# Designing a minibinder against a DUF1641 domain-containing protein

The target is a DUF1641 domain-containing protein from Bacillales.

Target sequence: MSIVELINNINKKVEELDLVTARKLIEENIEPLKENRTKLKKNARELFEFITQAMDSGYKSPTKQELFIISAINSQATKFDLRGLKQTIKGNEHLLLNKVAREFLNSDAKVLLEGMGAITKE

Starting binder: MNLIERLYKIFENVAKKYGKPPEEEGRKGVMSYLYQGSDFDWDLSDEMKKEAIKDIAELLKSN

A model of the two together, with the target as the first chain:
């Protein structure tokens, strides 16, 4: 895909409210887009800046399975199910280092995970 | 305000209107929309989702 086609596709997807597709295109083509960011329309360029900032922070887009795990953590935290919570985070510590995935944590989960030392206070 | 900040405001305002914590639901709404799309798993009624999508459509037109 040429850079011109790429930029046109991203601009179109943002106009169509398909920000997931626009994000994926940005993530897959971050370096050529850095070189051509002024060719993105305003809204697409602002999405690009957000996505690049997240990626520069070591962000990795969570899978649907990983988001499901976050949902379980949220439910367990709200129920104060500490045993279940400890079981769920076992083997998923890498997920708790992902800044994008942590944006899906509810306040109950953030409080408990911080208290357990599983995440740091931001 | 840039696009992302305006998206946060949209989801916060919808959450506030329906008696949900604005900051928490704003974060969840924006992240769900960016990473799951319009069929996002934000804990909202269909009515709340429609309202958020309408406001987003207006945001993207008003550039």
């Amino acid at each position: 895909m040429s850079i011109v086609e790429l930029i046109n596709n991203i601009n179109k997807k943002v106009e169509e409210l398909d920000l997931v597709t626009a994000r994926k295109l940005i993530e897959e083509n971050i370096e050529p887009l850095k070189e051509n960011r002024t060719k993105l329309k305003k809204n697409a360029r602002e999405l690009f800046e957000f996505i690049t900032q997240a990626m520069d922070s070591g962000y990795k887009s969570p899978t649907k399975q990983e988001l499901f795990i976050i949902s379980a953590i949220n439910s367990q935290a709200t129920k104060f199910d500490l045993r279940g919570l400890k079981q769920t985070i076992k083997g998923n510590e890498h997920l708790l280092l992902n800044k994008v995935a942590r944006e899906f944590l509810n306040s109950d989960a953030k409080v408990l995970l911080e208290g357990m030392g599983a995440i740091t206070k931001e | 305000m840039n696009l992302i900040e305006r998206l946060y405001k949209i989801f916060e305002n919808v959450a506030k209107k329906y008696g949900k914590p604005p900051e928490e639901e704003g974060r969840k709404g924006v992240m769900s929309y960016l990473y799951q799309g319009s069929d996002f798993d934000w804990d909202l009624s269909d009515e709340m989702k429609k309202e958020a999508i309408k406001d987003i459509a207006e945001l993207l037109k008003s550039n």

None of these binders has been made or tested, so every structure and binding effect is a prediction.

## Design 1

Q: The starting binder is the first baseline. Its loop residue Asn2 rests against target Glu46, and Ser32 in helix 2 grazes target Phe104. What do N2H and S32L do?

A: Predicted binding is much weaker, and both changes are dropped. The binder can no longer be placed reliably on the target, so no contacts show which change is responsible.

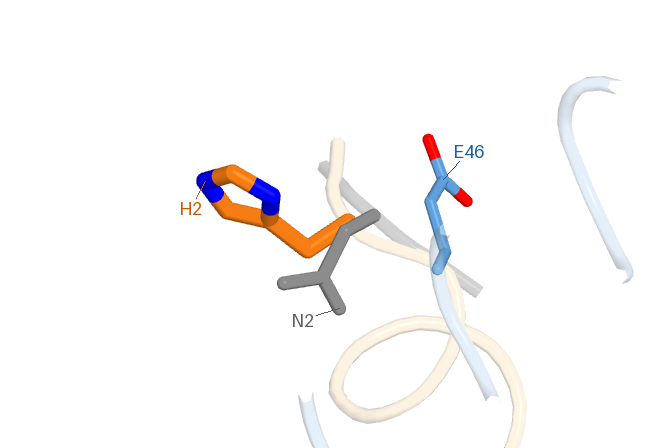
N2H near target Glu46, overlaid on the baseline pose, with the old side chain gray, the new one orange and the target blue. Only one of the repeated predictions is pictured each time, with dashes for its possible hydrogen bonds; a bond that most other predictions lack is treated as absent in the text.

## Design 2

Q: In binder helix 2, Glu24 touches target Asn106 and hydrogen-bonds to Ser107. The binder's last residue, Asn63, brushes target Lys42 and Asn43. How do E24Q and N63Y fare?

A: They weaken predicted binding, and the baseline stays. Tyr63 settles against target Lys42 and Asn43, but Gln24 only skims target Lys110, and binder Met31 leaves target Phe50. The lost hydrogen bonds may outweigh the new packing.

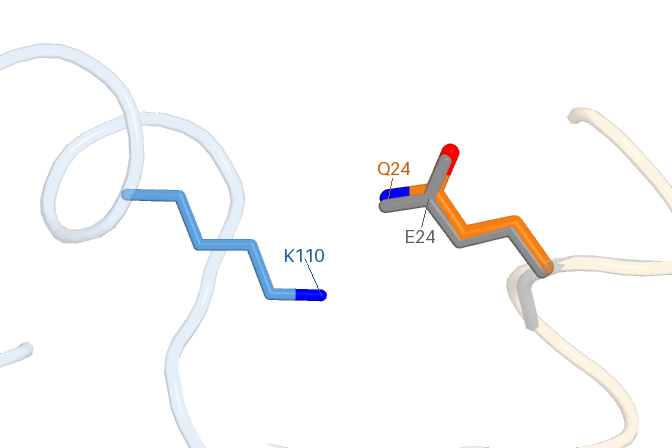
E24Q near target Lys110, with the old binder overlaid on the new pose.

## Design 3

Q: Binder Asn2 contacts target Glu46, while Gly37, in the loop after helix 2, hardly reaches target Val20. What follows from N2K and G37M?

A: Predicted binding is about the same, and neither is kept. Lys2 adds a salt bridge to target Glu49, and Met37 lies against target Pro62, Leu67 and Phe104. Losses elsewhere, including binder Gln36's contact with target Leu67, may cancel these gains.

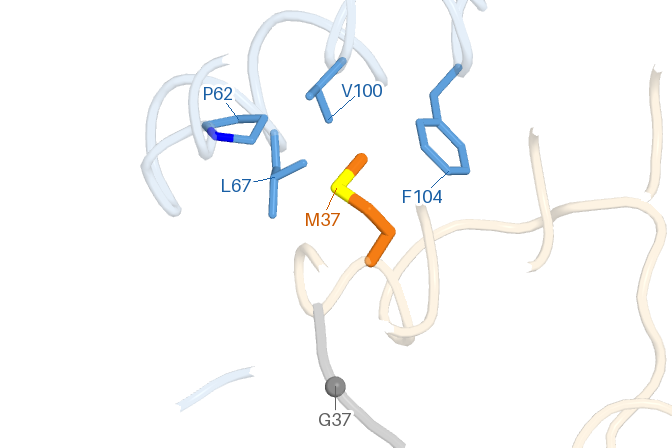
G37M with target Pro62, Leu67, Val100 and Phe104, the old binder overlaid on the new pose.

## Design 4

Q: Gln36 in binder helix 2 leans on target Leu67, and the binder's loop residue Phe40 has no steady partner. Do Q36S and F40K matter?

A: Predicted binding hardly moves, so the baseline stands. Ser36 only brushes target Val20, and Lys40 stays free of the target. The glutamine's packing seems to contribute little.

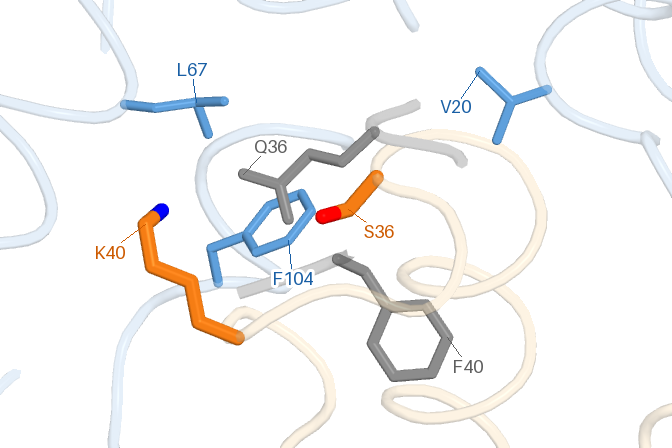
Q36S and F40K with target Val20, Leu67 and Phe104.

## Design 5

Q: Tyr33 in binder helix 2 touches target Leu19 and hydrogen-bonds to the backbone of Leu17. Binder Gly37 grazes target Val20. What comes of Y33A and G37Y?

A: Predicted binding is essentially unchanged, and the pair is set aside. Ala33 only skims target Leu19 and Val20, while Tyr37 meets target Leu67 and Phe104. One ring may compensate for the other, or neither may matter much.

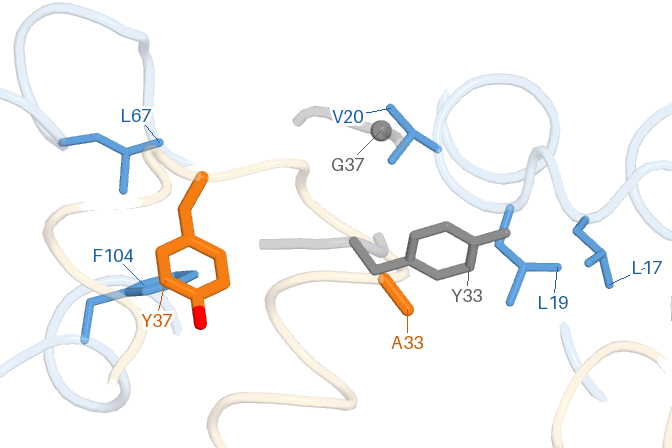
Y33A and G37Y with target Leu17, Leu19, Val20, Leu67 and Phe104.

## Design 6

Q: Leu3 in binder helix 1 sits against target Asn43 and Glu46, its backbone hydrogen-bonded to Glu46. Binder Asn2 touches the same glutamate. What is the effect of N2F and L3H?

A: Much weaker predicted binding rules them out. No dependable bound structure emerges. The more polar histidine may be a poor substitute for leucine, though the bulky Phe2 could also be responsible.

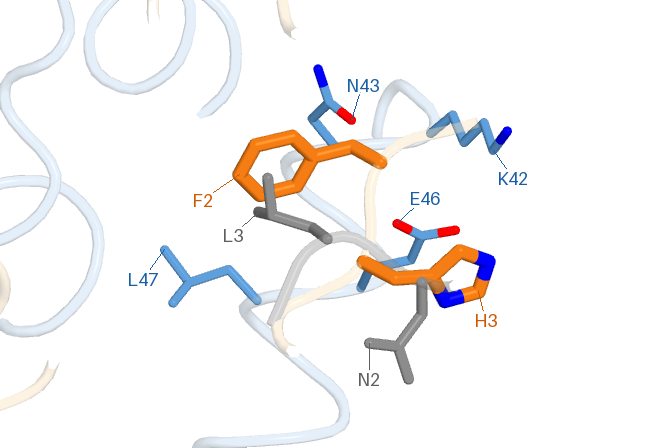
L3H and N2F overlaid on the baseline pose, with target Lys42, Asn43, Glu46 and Leu47.

## Design 7

Q: Binder Leu3 contacts target Asn43 and Glu46, and binder Gly37 lies just within reach of target Val20. What about L3K with G37L?

A: Predicted binding is far weaker, and neither carries forward. The binder's placement is again uncertain. Since designs with methionine or tyrosine at position 37 hold level, L3K is the likelier cause, perhaps because it puts a positive charge near target Lys42.

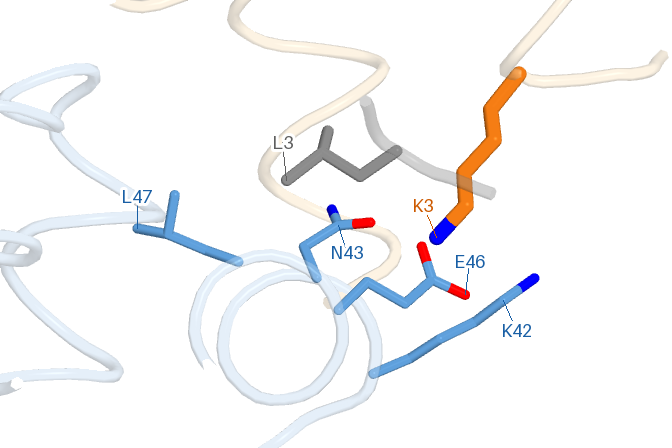
L3K overlaid on the baseline pose, with target Lys42, Asn43, Glu46 and Leu47.

## Design 8

Q: Met31 in binder helix 2 spans target Phe50, Glu103 and Phe104. Binder Tyr33 contacts target Leu19 and the backbone of Leu17. How do M31T and Y33L perform?

A: Predicted binding is much stronger, and this becomes the baseline. Thr31 keeps target Glu103 and Phe104, and Leu33 makes a hydrophobic match with target Leu19. In binder helix 3, Ile56 now reaches target Leu17, and the backbones of Leu59 and Leu60 hydrogen-bond to target Asn43. The smaller side chains may let that helix seat better, although neither change can be credited alone.

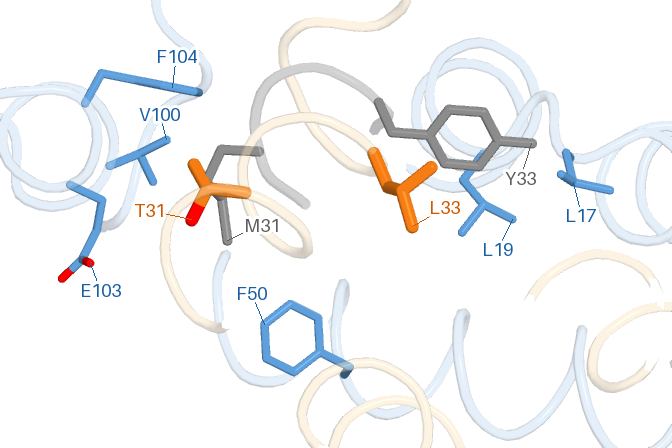
M31T and Y33L with target Leu17, Leu19, Phe50, Val100, Glu103 and Phe104.

## Design 9

Q: Binder Gln36 now lies against target Leu67 and Phe104. In the binder's tail, the backbone of Ser62 hydrogen-bonds to target Asn43. What do Q36L and S62E bring?

A: They strengthen predicted binding, and both join the baseline. Leu36 keeps the glutamine's partners, while Glu62 only grazes target Asn43. Leucine plausibly suits those nonpolar partners better than an amide does, though its effect is not isolated.

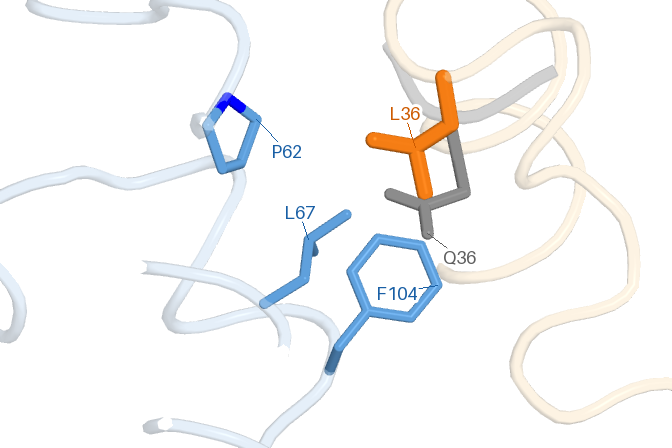
Q36L with target Pro62, Leu67 and Phe104.

## Design 10

Q: Binder Thr31 touches target Val100, Glu103 and Phe104. Binder Asn63 rests on target Lys41 and hydrogen-bonds to the backbones of Lys42 and Asn43. What happens with T31K and N63L?

A: Predicted binding becomes much weaker, and the baseline holds. Lys31 forms a salt bridge with target Glu103 but loses Val100, and the binder shifts. Leu63 makes only glancing contacts, and its side chain cannot hydrogen-bond. Either the longer residue at 31 or the loosened tail could explain the loss.

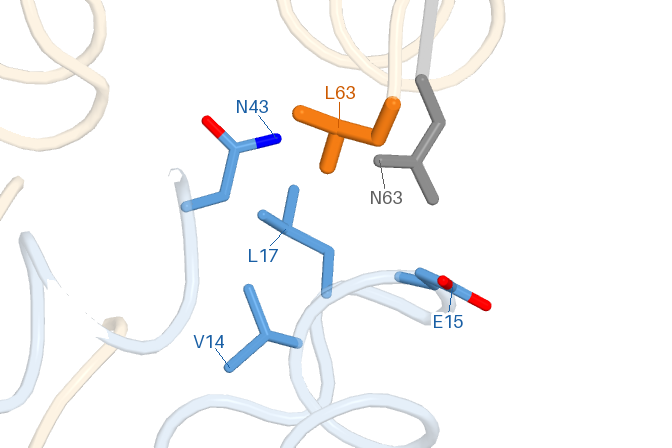
N63L with target Val14, Glu15, Leu17 and Asn43, the old binder overlaid on the new pose.

## Design 11

Q: Arg6 in binder helix 1 sits near the like-charged target Lys42. Tyr35 in binder helix 2 nestles against target Arg23, Tyr59 and Val100, its backbone hydrogen-bonded to Ser61. How do R6T and Y35D fare?

A: The pair is discarded, with far weaker predicted binding. No reliable complex is found. Removing Arg6 should ease repulsion, so suspicion falls on the small, charged aspartate, which cannot fill the ring's space.

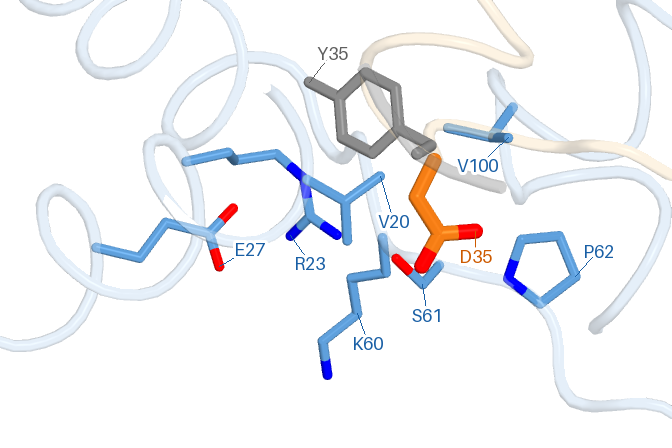
Y35D overlaid on the baseline pose, with target residues including Arg23, Glu27, Ser61 and Val100.

## Design 12

Q: Binder Leu33 touches target Leu19, and binder Tyr35 sits among target Arg23, Tyr59 and Val100. What results from L33T and Y35E?

A: Predicted binding is again much weaker, and neither is retained. The binder has no convincing position on the target. A design with alanine at 33 holds level earlier, which points to the acid at 35, possibly repelled by nearby target Glu27.

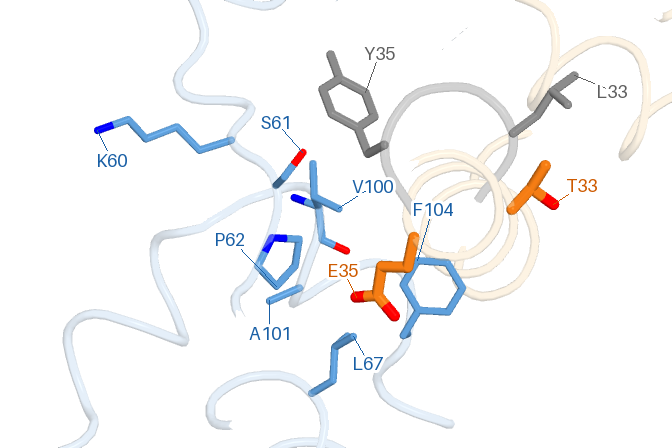
Y35E and L33T overlaid on the baseline pose, with target residues including Ser61, Pro62, Val100 and Phe104.

## Design 13

Q: The binder's loop residue Asp43 has no lasting target contact, while Leu60 in helix 3 covers target Val14, Leu17 and Leu19. What do D43H and L60G do?

A: They leave predicted binding about level and are not adopted. His43 finds no partner, and Gly60 only brushes target Glu15 and Leu17. New contacts elsewhere, such as binder Leu34 with target Leu47, may offset the lost packing.

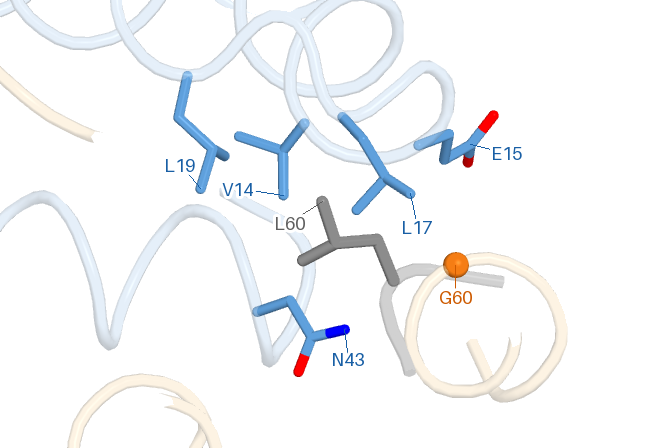
L60G with target Val14, Glu15, Leu17, Leu19 and Asn43.

## Design 14

Q: Binder Thr31 meets target Val100, Glu103 and Phe104, and binder Tyr35 meets target Arg23, Tyr59, Ser61 and Val100. Where do T31H and Y35L lead?

A: Predicted binding weakens greatly, so the baseline remains. His31 keeps the threonine's partners. Leu35 touches target Arg23, Ser61 and Pro62, but loses Tyr59, Val100 and the hydrogen bond to Ser61. Hydrophobicity alone seems insufficient at 35, though the larger His31 may also cost something.

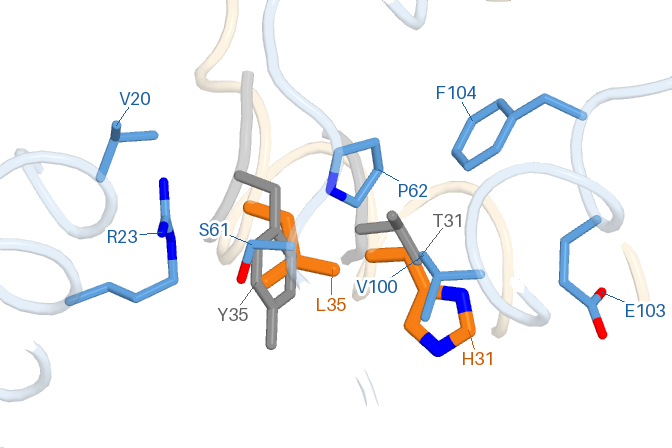
Y35L and T31H with target residues including Arg23, Ser61, Pro62, Glu103 and Phe104.

## Design 15

Q: Binder Tyr35 lies against target Arg23, Tyr59 and Val100, and the binder's loop residue Trp42 touches target Phe104. What about Y35Q with W42L?

A: Far weaker predicted binding results, and both are dropped. Gln35 trades the tyrosine's partners for target Leu67, while Leu42 has no steady contact. Losing the broad surface of either aromatic side chain could account for this.

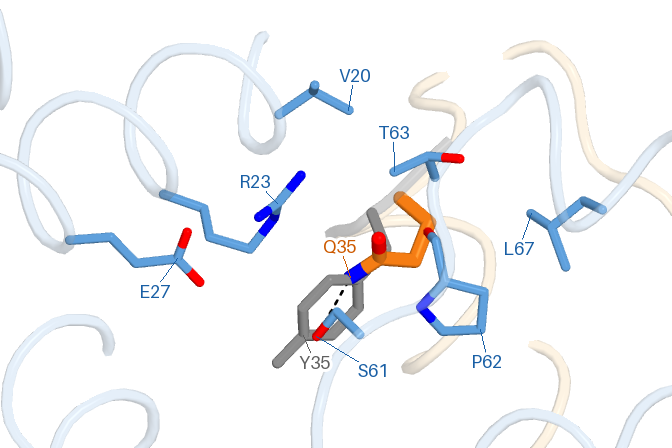
Y35Q with target residues including Arg23, Ser61, Pro62 and Leu67.

## Design 16

Q: Lys28 in binder helix 2 touches target Phe104, its backbone hydrogen-bonded to Glu103. Binder Tyr35 engages target Arg23, Tyr59, Ser61 and Val100. How do K28Y and Y35F compare with the baseline?

A: Predicted binding is weaker, and the changes are left behind. Tyr28 moves to target Asn74 and Asn106. Phe35 packs broadly, still reaching target Arg23 and Tyr59, but loses Val100 and the hydrogen bond to Ser61. Keeping a ring may preserve part of the tyrosine's role.

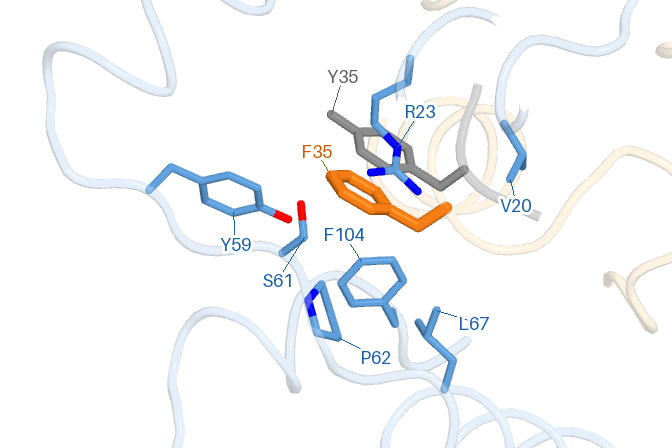
Y35F with target residues including Arg23, Tyr59, Ser61, Pro62, Leu67 and Phe104.

## Design 17

Q: Binder Lys28 contacts target Glu103 and Phe104, while the binder's loop residue Asp39 has no steady partner. What is the effect of K28Q and D39Y?

A: Stronger predicted binding makes this the new baseline. Gln28 lies against target Glu103 and Phe104 and hydrogen-bonds to the backbone of Glu103. Binder Asn2 also regains target Glu46. The amide's fit is a plausible reason, but Tyr39, despite making no lasting contact, could help indirectly.

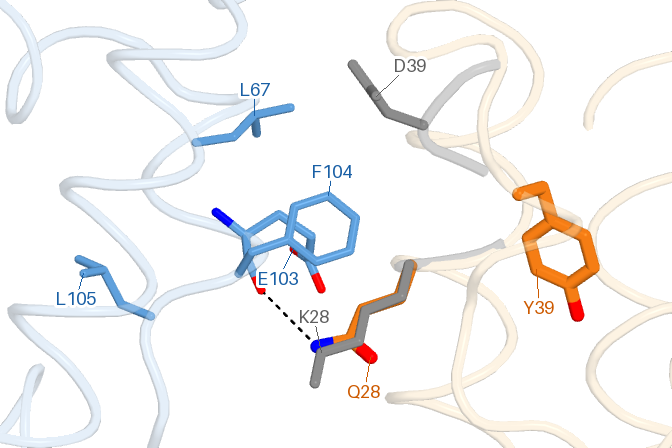
K28Q and D39Y with target Leu67, Glu103, Phe104 and Leu105.

## Design 18

Q: Binder Tyr35 touches target Arg23, Tyr59, Ser61 and Val100, and Ile56 in binder helix 3 rests on target Leu17. What comes of Y35F and I56Y?

A: Predicted binding is much weaker, and neither is kept. Phe35 gains target Ile51 but loses Ser61, including the backbone hydrogen bond. Tyr56 still touches target Leu17, yet binder Leu60 leaves target Val14 and Leu19, and binder Leu59 loses its bond to target Asn43. The bulky Tyr56 may unseat helix 3, adding to any cost of Y35F.

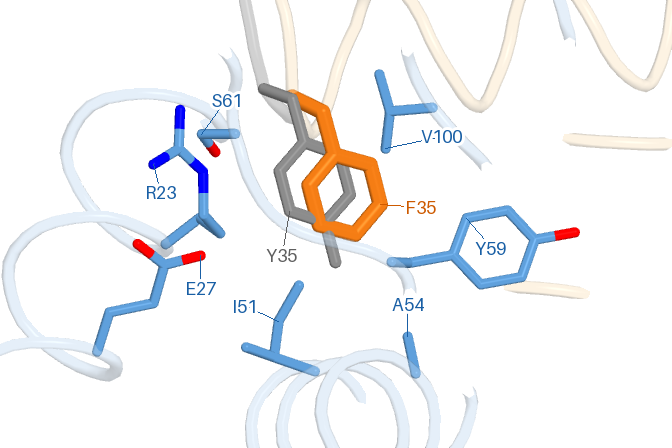
Y35F with target residues including Arg23, Ile51, Tyr59, Ser61 and Val100.

## Design 19

Q: Arg27 in binder helix 2 forms a salt bridge with target Glu103, and binder Asn63 leans on target Lys41. What happens with R27Y and N63F?

A: They make predicted binding far weaker, and the baseline is unchanged. The binder shifts, with Tyr27 against target Leu67, Ile70, Ser71 and Phe104, and Phe63 only grazing target Lys41. The salt bridge disappears, as does binder Gln28's hold on target Glu103. The new contacts apparently cannot replace that anchor, though the altered tail may contribute.

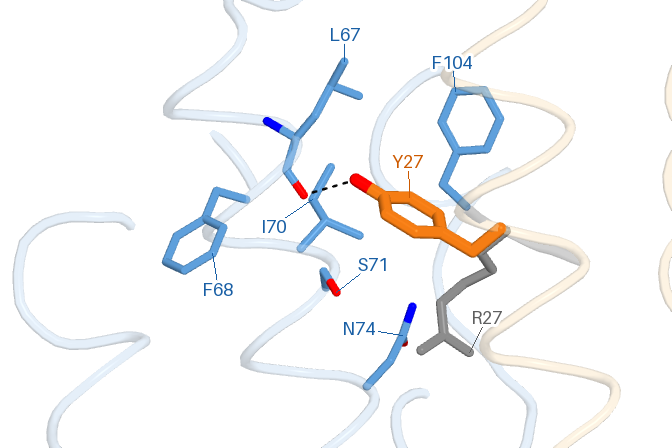
R27Y with target residues including Leu67, Ile70, Ser71 and Phe104, the old binder overlaid on the new pose.

## The final binder

Design 17 is the best overall, with much stronger predicted binding than the start. It carries K28Q, M31T, Y33L, Q36L, D39Y and S62E.

Final sequence: MNLIERLYKIFENVAKKYGKPPEEEGRQGVTSLLYLGSYFDWDLSDEMKKEAIKDIAELLKEN

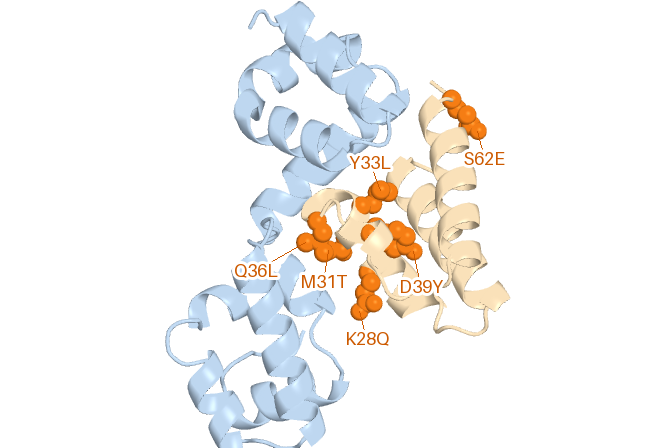
The final complex, with the target pale blue, the binder pale orange and side chains that differ from the start as orange spheres.

## What this target wants from a binder

Because the changes come in pairs, preferences at single positions are inferences. The predictions favor an interface centred on binder helix 2, with tyrosine at 35 against target Arg23, Tyr59, Ser61 and Val100. Around target Glu103 and Phe104, they favor arginine at binder position 27 for a salt bridge, glutamine at 28 for a hydrogen bond, a compact threonine at 31 and a nonpolar leucine at 36. Leucines at 33 and 34 cover target Leu19.

On the flanks, the predictions favor binder Leu3 against target Asn43, Glu46 and Leu47, binder Ile56 against target Leu17, and a small polar asparagine at 63. Binder positions 37, 40, 43 and 60 appear more forgiving.

The predictions argue against replacing binder Tyr35, particularly with a nonaromatic residue. They also discourage polar or charged residues at 3, larger ones at 31 or 56, bulky hydrophobic ones at 63, and extra packing gained at the expense of the polar bonds to target Glu103.